Scientist: The target is 6,7-dimethyl-8-ribityllumazine synthase from Chloroflexota.

Target sequence: MNEQNNVQEIRGTLDASGLTIAIVVSEFNGNITLPLLEGAIDCLKHNEILKNNIIVTYVSGAFEIPVIAKKIATSIKPDAIICIGCVIKHETDHYFHVANQAATGIAECALSTGIPTIFGVLTTLTEEQAVERSKPGKQNKGYESAEAAIKAANLIKQL

Starting minibinder: GETLKDFWEELKKELEELAAKSGPKNKAIIEALIEMLDKKIEENPDNYDLIDEIYVYVGIFTYLLKQ

Predicted complex (target, then binder):
Amino acid sequence: MNEQNNVQEIRGTLDASGLTIAIVVSEFNGNITLPLLEGAIDCLKHNEILKNNIIVTYVSGAFEIPVIAKKIATSIKPDAIICIGCVIKHETDHYFHVANQAATGIAECALSTGIPTIFGVLTTLTEEQAVERSKPGKQNKGYESAEAAIKAANLIKQL
Amino acid sequence: GETLKDFWEELKKELEELAAKSGPKNKAIIEALIEMLDKKIEENPDNYDLIDEIYVYVGIFTYLLKQ
Repeated sequence: MNEQNNVQEIRGTLDASGLTIAIVVSEFNGNITLPLLEGAIDCLKHNEILKNNIIVTYVSGAFEIPVIAKKIATSIKPDAIICIGCVIKHETDHYFHVANQAATGIAECALSTGIPTIFGVLTTLTEEQAVERSKPGKQNKGYESAEAAIKAANLIKQL
Repeated sequence: GETLKDFWEELKKELEELAAKSGPKNKAIIEALIEMLDKKIEENPDNYDLIDEIYVYVGIFTYLLKQ
């Protein structure tokens, strides 16, 4: 193969066989978040993660995700963290504040620790939208979030 | 029911208030974020997956503004 342009390209791969992945899952809207958790686990197993390298932690609601993710990042130091939750606009007073606080805290965890911390929190206007994104398969938001986690973890290992 | 545009108009007002209370550098950053998201919503008015993406962008910018 002739690489005349010689631009170094580095991509995250989907091989999870050497990874340790933590998942923080909110129990609020558990009828949605538990299917999201299953989707994330399905993705990890599909990509060859060892079962004992998946660490699942349950929290009460989305606003508790950042502090627990940060503790996991600094104590367990997994290769990535997947944050799973569901905030539906008409079920939560101050919906914008809850969603933004979760997103801001997850970003802070990622940037301050260097451990990929994936925002797998569904933020929807209706429950029907959340149910649709929690159905089994590769369009499950938890599945997609786990794909992002695997790729980010593997990308960081190459840097 | 409530549309993606209705949602965005509500959130945009909050971002505009934040920009108005910010120094010139942070105000410019917030206004650039608003302009980018205006365009994404206009180009994709029925893509409700954008709500998650909007919060990722807003979360990153909110974190960086605290630095």

All structures and binding outcomes here are computed predictions, not measurements.

Do the binder mutations Leu4Ala, Leu11Ile and Asp49Glu reduce affinity for the target?

Colleague: Yes, predicted affinity decreases, so the starting design stays. In its first helix, Leu4 grazes target Leu125 and Leu11 rests against target Phe96. In its third, Asp49 forms a salt bridge with target Arg133. The variant has no reliable pose, so which contact suffers is unclear.

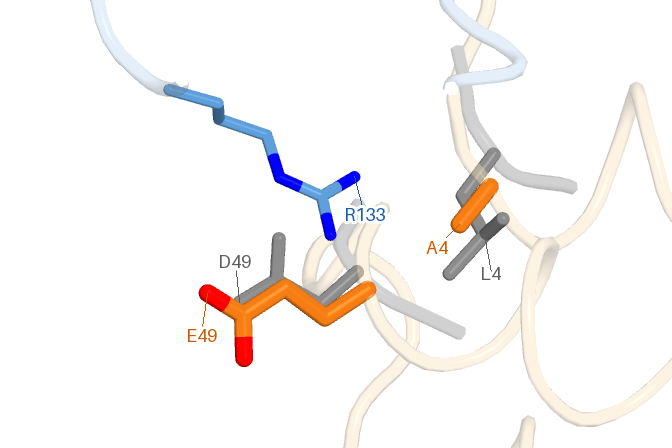
Asp49Glu and Leu4Ala with target Arg133, showing old side chains in gray, new ones in orange and target residues in blue. Here and below, any dashes link polar atoms that lie close in one sampled model; a bond that most other predictions lack is treated as absent in the text.

Scientist: Any binding penalty from Glu2Met, Tyr55Trp and Lys66Arg?

Colleague: None; it's a large predicted bonus, and all three carry forward. In the binder's third helix, Trp55 keeps tyrosine's contacts with target Tyr95, Phe96, Ala99, Asn100, Phe119 and Thr123, and adds a hydrogen bond to Tyr95. Its broader ring may fill this largely nonpolar patch better. In the binder's opening loop, Met2 gives up a salt bridge to target Lys89 and a hydrogen bond to target His90, but still touches Lys89 and reaches Leu125. Binder position 66 skims target Thr104 either way. This trial cannot divide the credit.

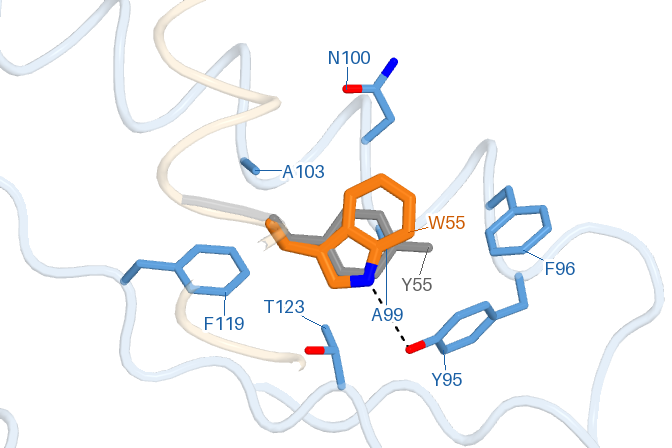
Tyr55Trp with target Tyr95, Phe96, Phe119 and neighbors.

Scientist: Met36Tyr: good or bad for binding?

Colleague: Neither, really. Predicted binding holds about steady, and Met36 stays. Neither side chain at this second-helix position makes lasting contact with the target.

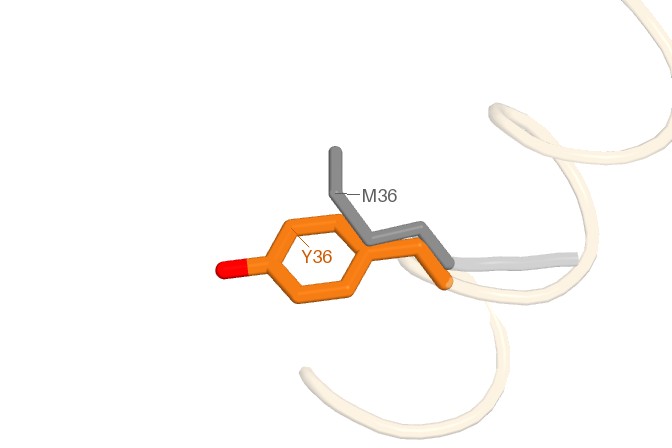
Met36Tyr, with no target residue close enough to draw.

Scientist: Do Glu14Asp, Trp55Phe and Val58Ile reduce affinity?

Colleague: Yes, modelled affinity falls below the best design so far, so they are dropped. Binder Phe55 keeps the packing partners but has no donor for the hydrogen bond to target Tyr95. In the first helix, Asp14 loses a faint contact with target Phe96, while the unchanged Glu10 loses target Lys89 and Phe96. Binder position 58 only brushes target Asn100, before and after. Any of these losses could contribute.

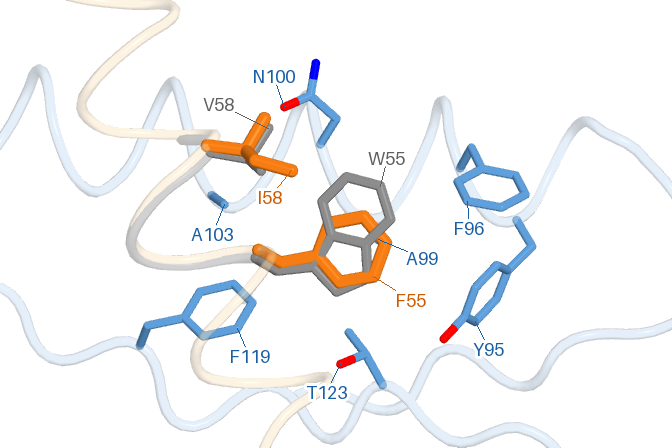
Trp55Phe and Val58Ile with target Tyr95, Phe96, Asn100 and neighbors.

Scientist: Any penalty from Lys40Leu, Phe61Val and Thr62Val?

Colleague: None; predicted binding improves, and all three are kept. In the third helix, Val62 lies against target Thr104 as threonine did, with a methyl replacing the hydroxyl. Binder positions 40 and 61 have no stable target contact in either design. The contacts don't explain the gain.

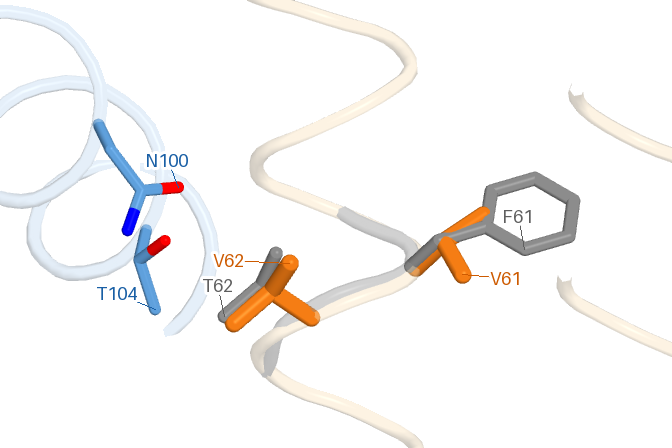
Thr62Val and Phe61Val with target Asn100 and Thr104.

Scientist: Met2Glu, Leu11His and Lys39Glu: good or bad for binding?

Colleague: Bad; predicted binding drops sharply, and none is kept. The variant cannot be placed with confidence. Binder Met2 lay against target Lys89 and Leu125, and Leu11 against target Phe96, so polar replacements may spoil that packing. Binder Lys39, in the second helix, had no regular target partner.

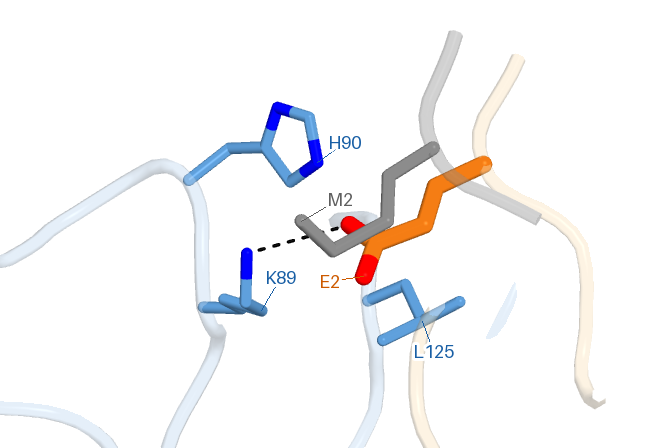
Met2Glu with target Lys89, His90 and Leu125.

Scientist: Do Glu10Arg, Ile51Glu and Arg66His reduce affinity?

Colleague: Yes, computed affinity falls steeply, with no dependable pose, so they are discarded. Binder Glu10 paired with target Lys89, which arginine would probably repel. Ile51Glu puts a charge where the third helix meets target Thr123 and Leu125. Either could be costly, whereas binder Arg66 had only a glancing contact to lose.

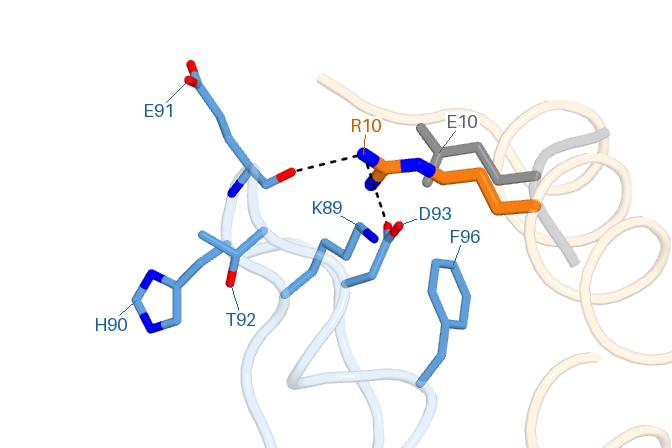
Glu10Arg with target Lys89, Phe96 and neighbors.

Scientist: Any penalty from Trp55Tyr alone?

Colleague: Yes, a large predicted penalty, so Trp55 stays. Restoring the starting residue leaves the pose uncertain. This isolates the value of tryptophan, plausibly its larger ring together with its hydrogen bond to target Tyr95.

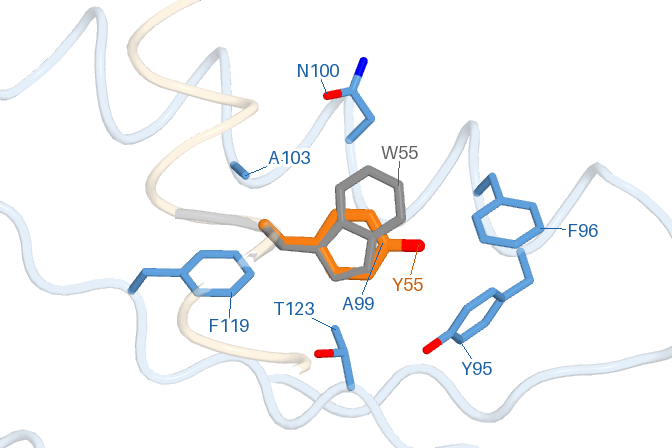
Trp55Tyr with target Tyr95, Ala99, Phe119 and neighbors.

Scientist: Is Phe7Tyr good or bad for binding?

Colleague: Bad; predicted binding is far weaker, so Phe7 stays. This first-helix ring nestles against target Tyr95, Phe96 and Leu125. Tyrosine adds only a hydroxyl, which may lack room or a hydrogen-bond partner there, though there is no reliable pose to check.

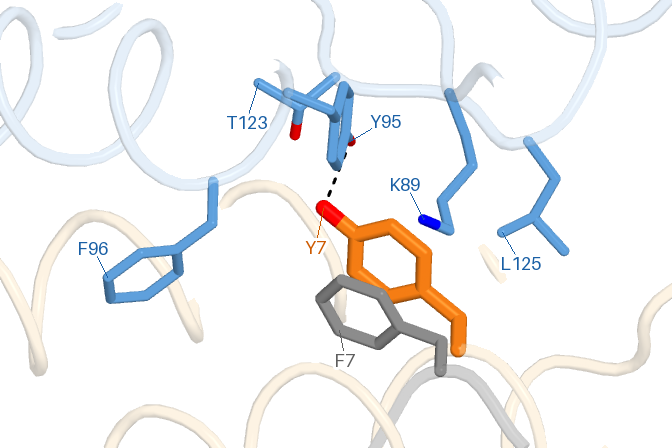
Phe7Tyr with target Tyr95, Phe96, Leu125 and neighbors.

Scientist: Does Phe7Tyr combined with Ile51Asn and Tyr63Asn reduce affinity?

Colleague: Yes, predicted affinity decreases greatly, and none carries forward. The asparagines replace larger third-helix side chains: Ile51 against target Thr123 and Leu125, and Tyr63 against target Glu108 and Leu111. With the pose unresolved and Phe7Tyr damaging by itself, their own cost is unknown.

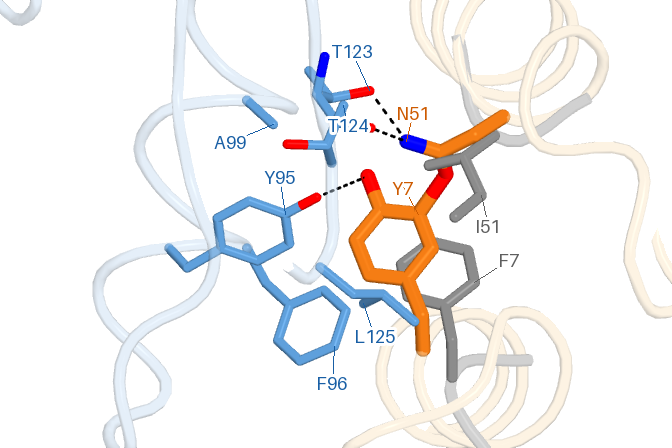
Phe7Tyr and Ile51Asn with target Tyr95, Phe96, Thr123 and Leu125.

Scientist: Any penalty from Leu11Phe?

Colleague: Yes, a heavy one is predicted, so Leu11 stays. The new ring still meets target Phe96, and binder Phe7 gains contact with target Lys89. But binder Tyr48, Asp49 and Asp52 lose their packing against target Gln129, Arg133 and Leu122, respectively. Extra bulk in the first helix may shift how the third sits.

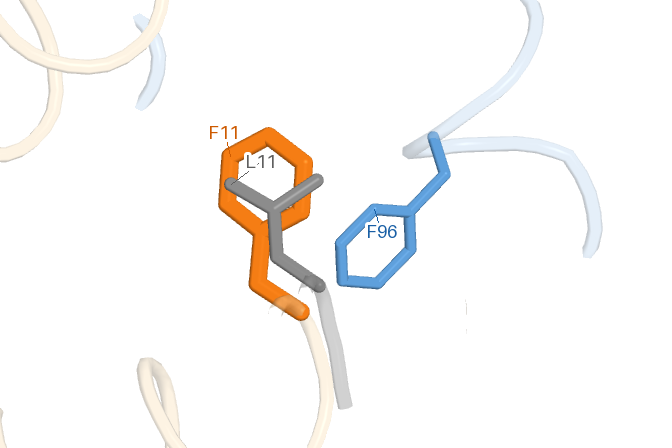
Leu11Phe with target Phe96.

Scientist: Glu14Lys: good or bad for binding?

Colleague: Good; predicted affinity rises, making this the best design so far. Binder Glu14 had no persistent target contact, whereas Lys14 reaches from the first helix to target Phe96. Lysine's long hydrocarbon stem and positive charge can both suit an aromatic ring, which may explain the gain.

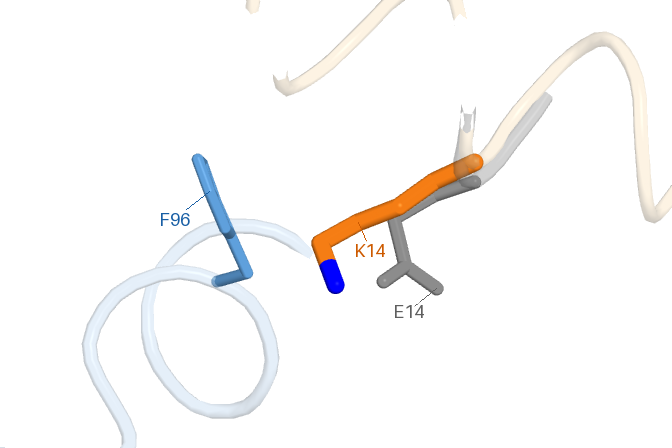
Glu14Lys with target Phe96.

Scientist: Do Met2Ile, Phe7Asp and Lys14Arg reduce affinity?

Colleague: Yes, modelled affinity plunges, with no trustworthy pose, and all are dropped. Phe7Asp is a likely cause, replacing the ring beside target Tyr95, Phe96 and Leu125 with a small charged group. However, binder Met2 and Lys14 also touched that patch, so the blame may be shared.

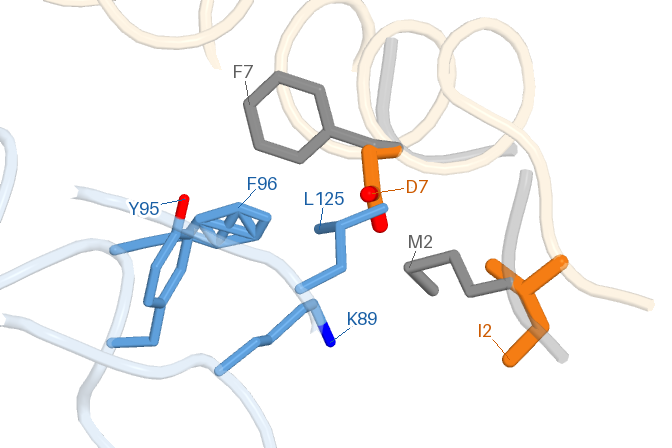
Phe7Asp and Met2Ile laid onto the earlier design's pose, with target Lys89, Tyr95, Phe96 and Leu125.

Scientist: Any penalty from Lys14Ile, Val56Tyr and Gly59Leu?

Colleague: Yes, a large predicted penalty, so none is kept. In the third helix, Val56 rested on target Phe119, and Gly59 just reached target Ala103, Thr104 and Ala107. Bigger side chains may crowd this close approach, and the helpful binder Lys14 is gone too. No clear pose separates these explanations.

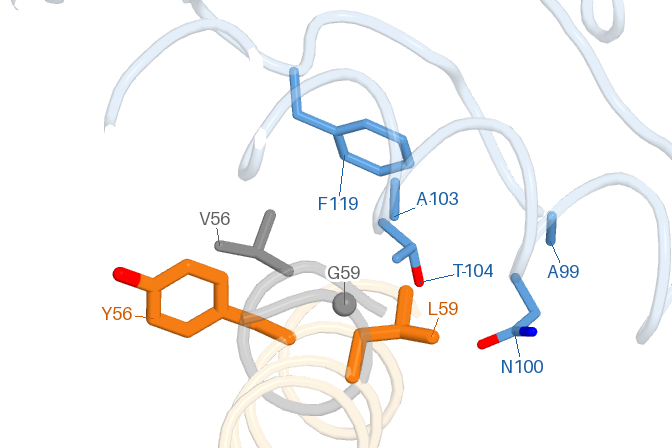
Gly59Leu and Val56Tyr with target Ala103, Thr104, Phe119 and neighbors.

Scientist: Are Phe7Met, Ile51Trp and Gly59Pro good or bad for binding?

Colleague: Bad; expected binding drops greatly, and they are set aside. The pose is uncertain, but each is suspect. Methionine removes the ring beside target Tyr95 and Phe96, tryptophan adds bulk near target Thr123 and Leu125, and proline may distort the binder's third helix.

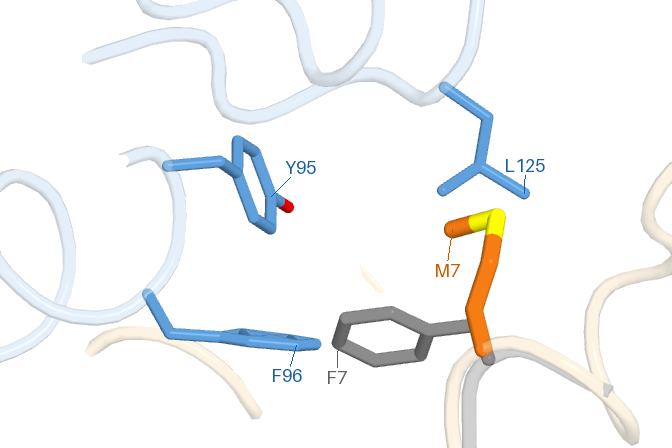
Phe7Met laid onto the earlier design's pose, with target Tyr95, Phe96 and Leu125.

Scientist: Does Trp55Val reduce affinity?

Colleague: Yes, predicted affinity falls sharply, with no convincing pose, so Trp55 stays. Valine is probably too short to span the patch from target Tyr95 to Phe119, and its side chain cannot form hydrogen bonds.

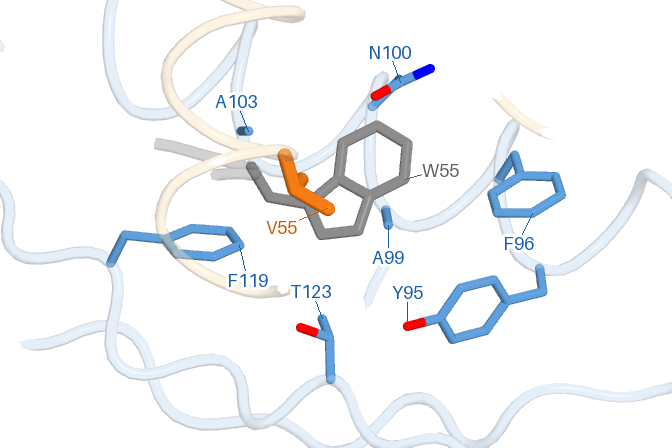
Trp55Val with target Tyr95, Phe96, Phe119 and neighbors.

Scientist: Any penalty from Leu11Gln, Asp52Phe and Trp55Phe?

Colleague: Yes, a severe predicted penalty, and none carries forward. In the third helix, Asp52 made hydrogen bonds to target Thr123, including its backbone, and a salt bridge to target Lys141. A phenylalanine side chain can supply neither these nor Trp55's bond to target Tyr95. Binder Leu11 only grazes target Phe96 by this stage. The variant has no settled pose, and the separate effects are unknown.

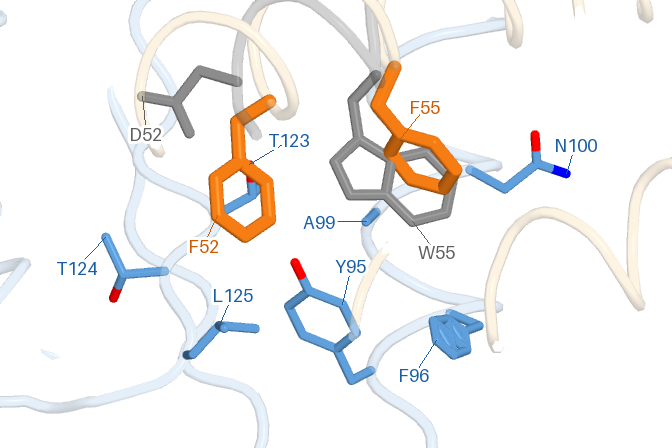
Trp55Phe and Asp52Phe laid onto the earlier design's pose, with target Tyr95, Thr123 and neighbors.

Scientist: Trp55His: good or bad for binding?

Colleague: Bad; computed binding is much weaker, so Trp55 stays. Histidine still touches target Tyr95, Ala99, Phe119 and Thr123, but loses Phe96, Asn100 and the hydrogen bond to Tyr95. Binder Asp49 and Asp52 also lose packing against target Arg133 and Lys141. The smaller, more polar ring seems to underfill the site.

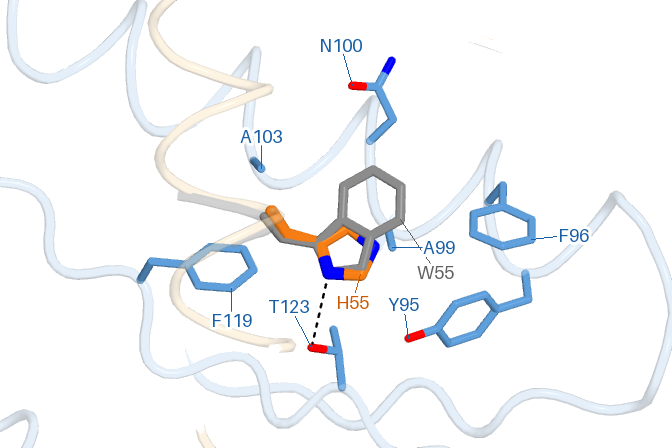
Trp55His with target Tyr95, Phe96, Asn100 and neighbors.

Scientist: Which design is best overall?

Colleague: The one carrying Glu2Met, Glu14Lys, Lys40Leu, Tyr55Trp, Phe61Val, Thr62Val and Lys66Arg. It is predicted to bind far better than the start, with a confidently modelled interface.

Final sequence: GMTLKDFWEELKKKLEELAAKSGPKNKAIIEALIEMLDKLIEENPDNYDLIDEIWVYVGIVVYLLRQ

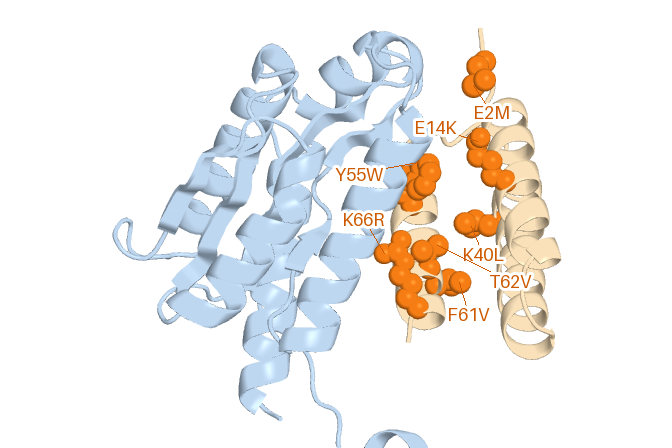
The final complex, with the target pale blue, the binder pale orange and side chains that differ from the start as orange spheres.

Scientist: What does this target want from a binder?

Colleague: The predictions favor closely fitted packing around target Tyr95 and Phe96. Single mutations support four binder residues there: tryptophan at 55, phenylalanine rather than tyrosine at 7, leucine rather than phenylalanine at 11, and lysine rather than glutamate at 14.

With less direct evidence, they favor nonpolar binder side chains at 2 and 51 against target Leu125, at 56 against target Phe119 and at 62 against target Thr104, flanked by binder Tyr48 and Tyr63. Acidic binder residues at 10, 49 and 52 pair with target Lys89, Arg133 and Lys141, respectively.

The predictions argue against shrinking binder position 55 or adding polarity at 7. Judging only from combined mutations, they also discourage polar residues at 11 and 51, bulk at 56 and 59, proline in the third helix, and removing the acids at 10 and 52.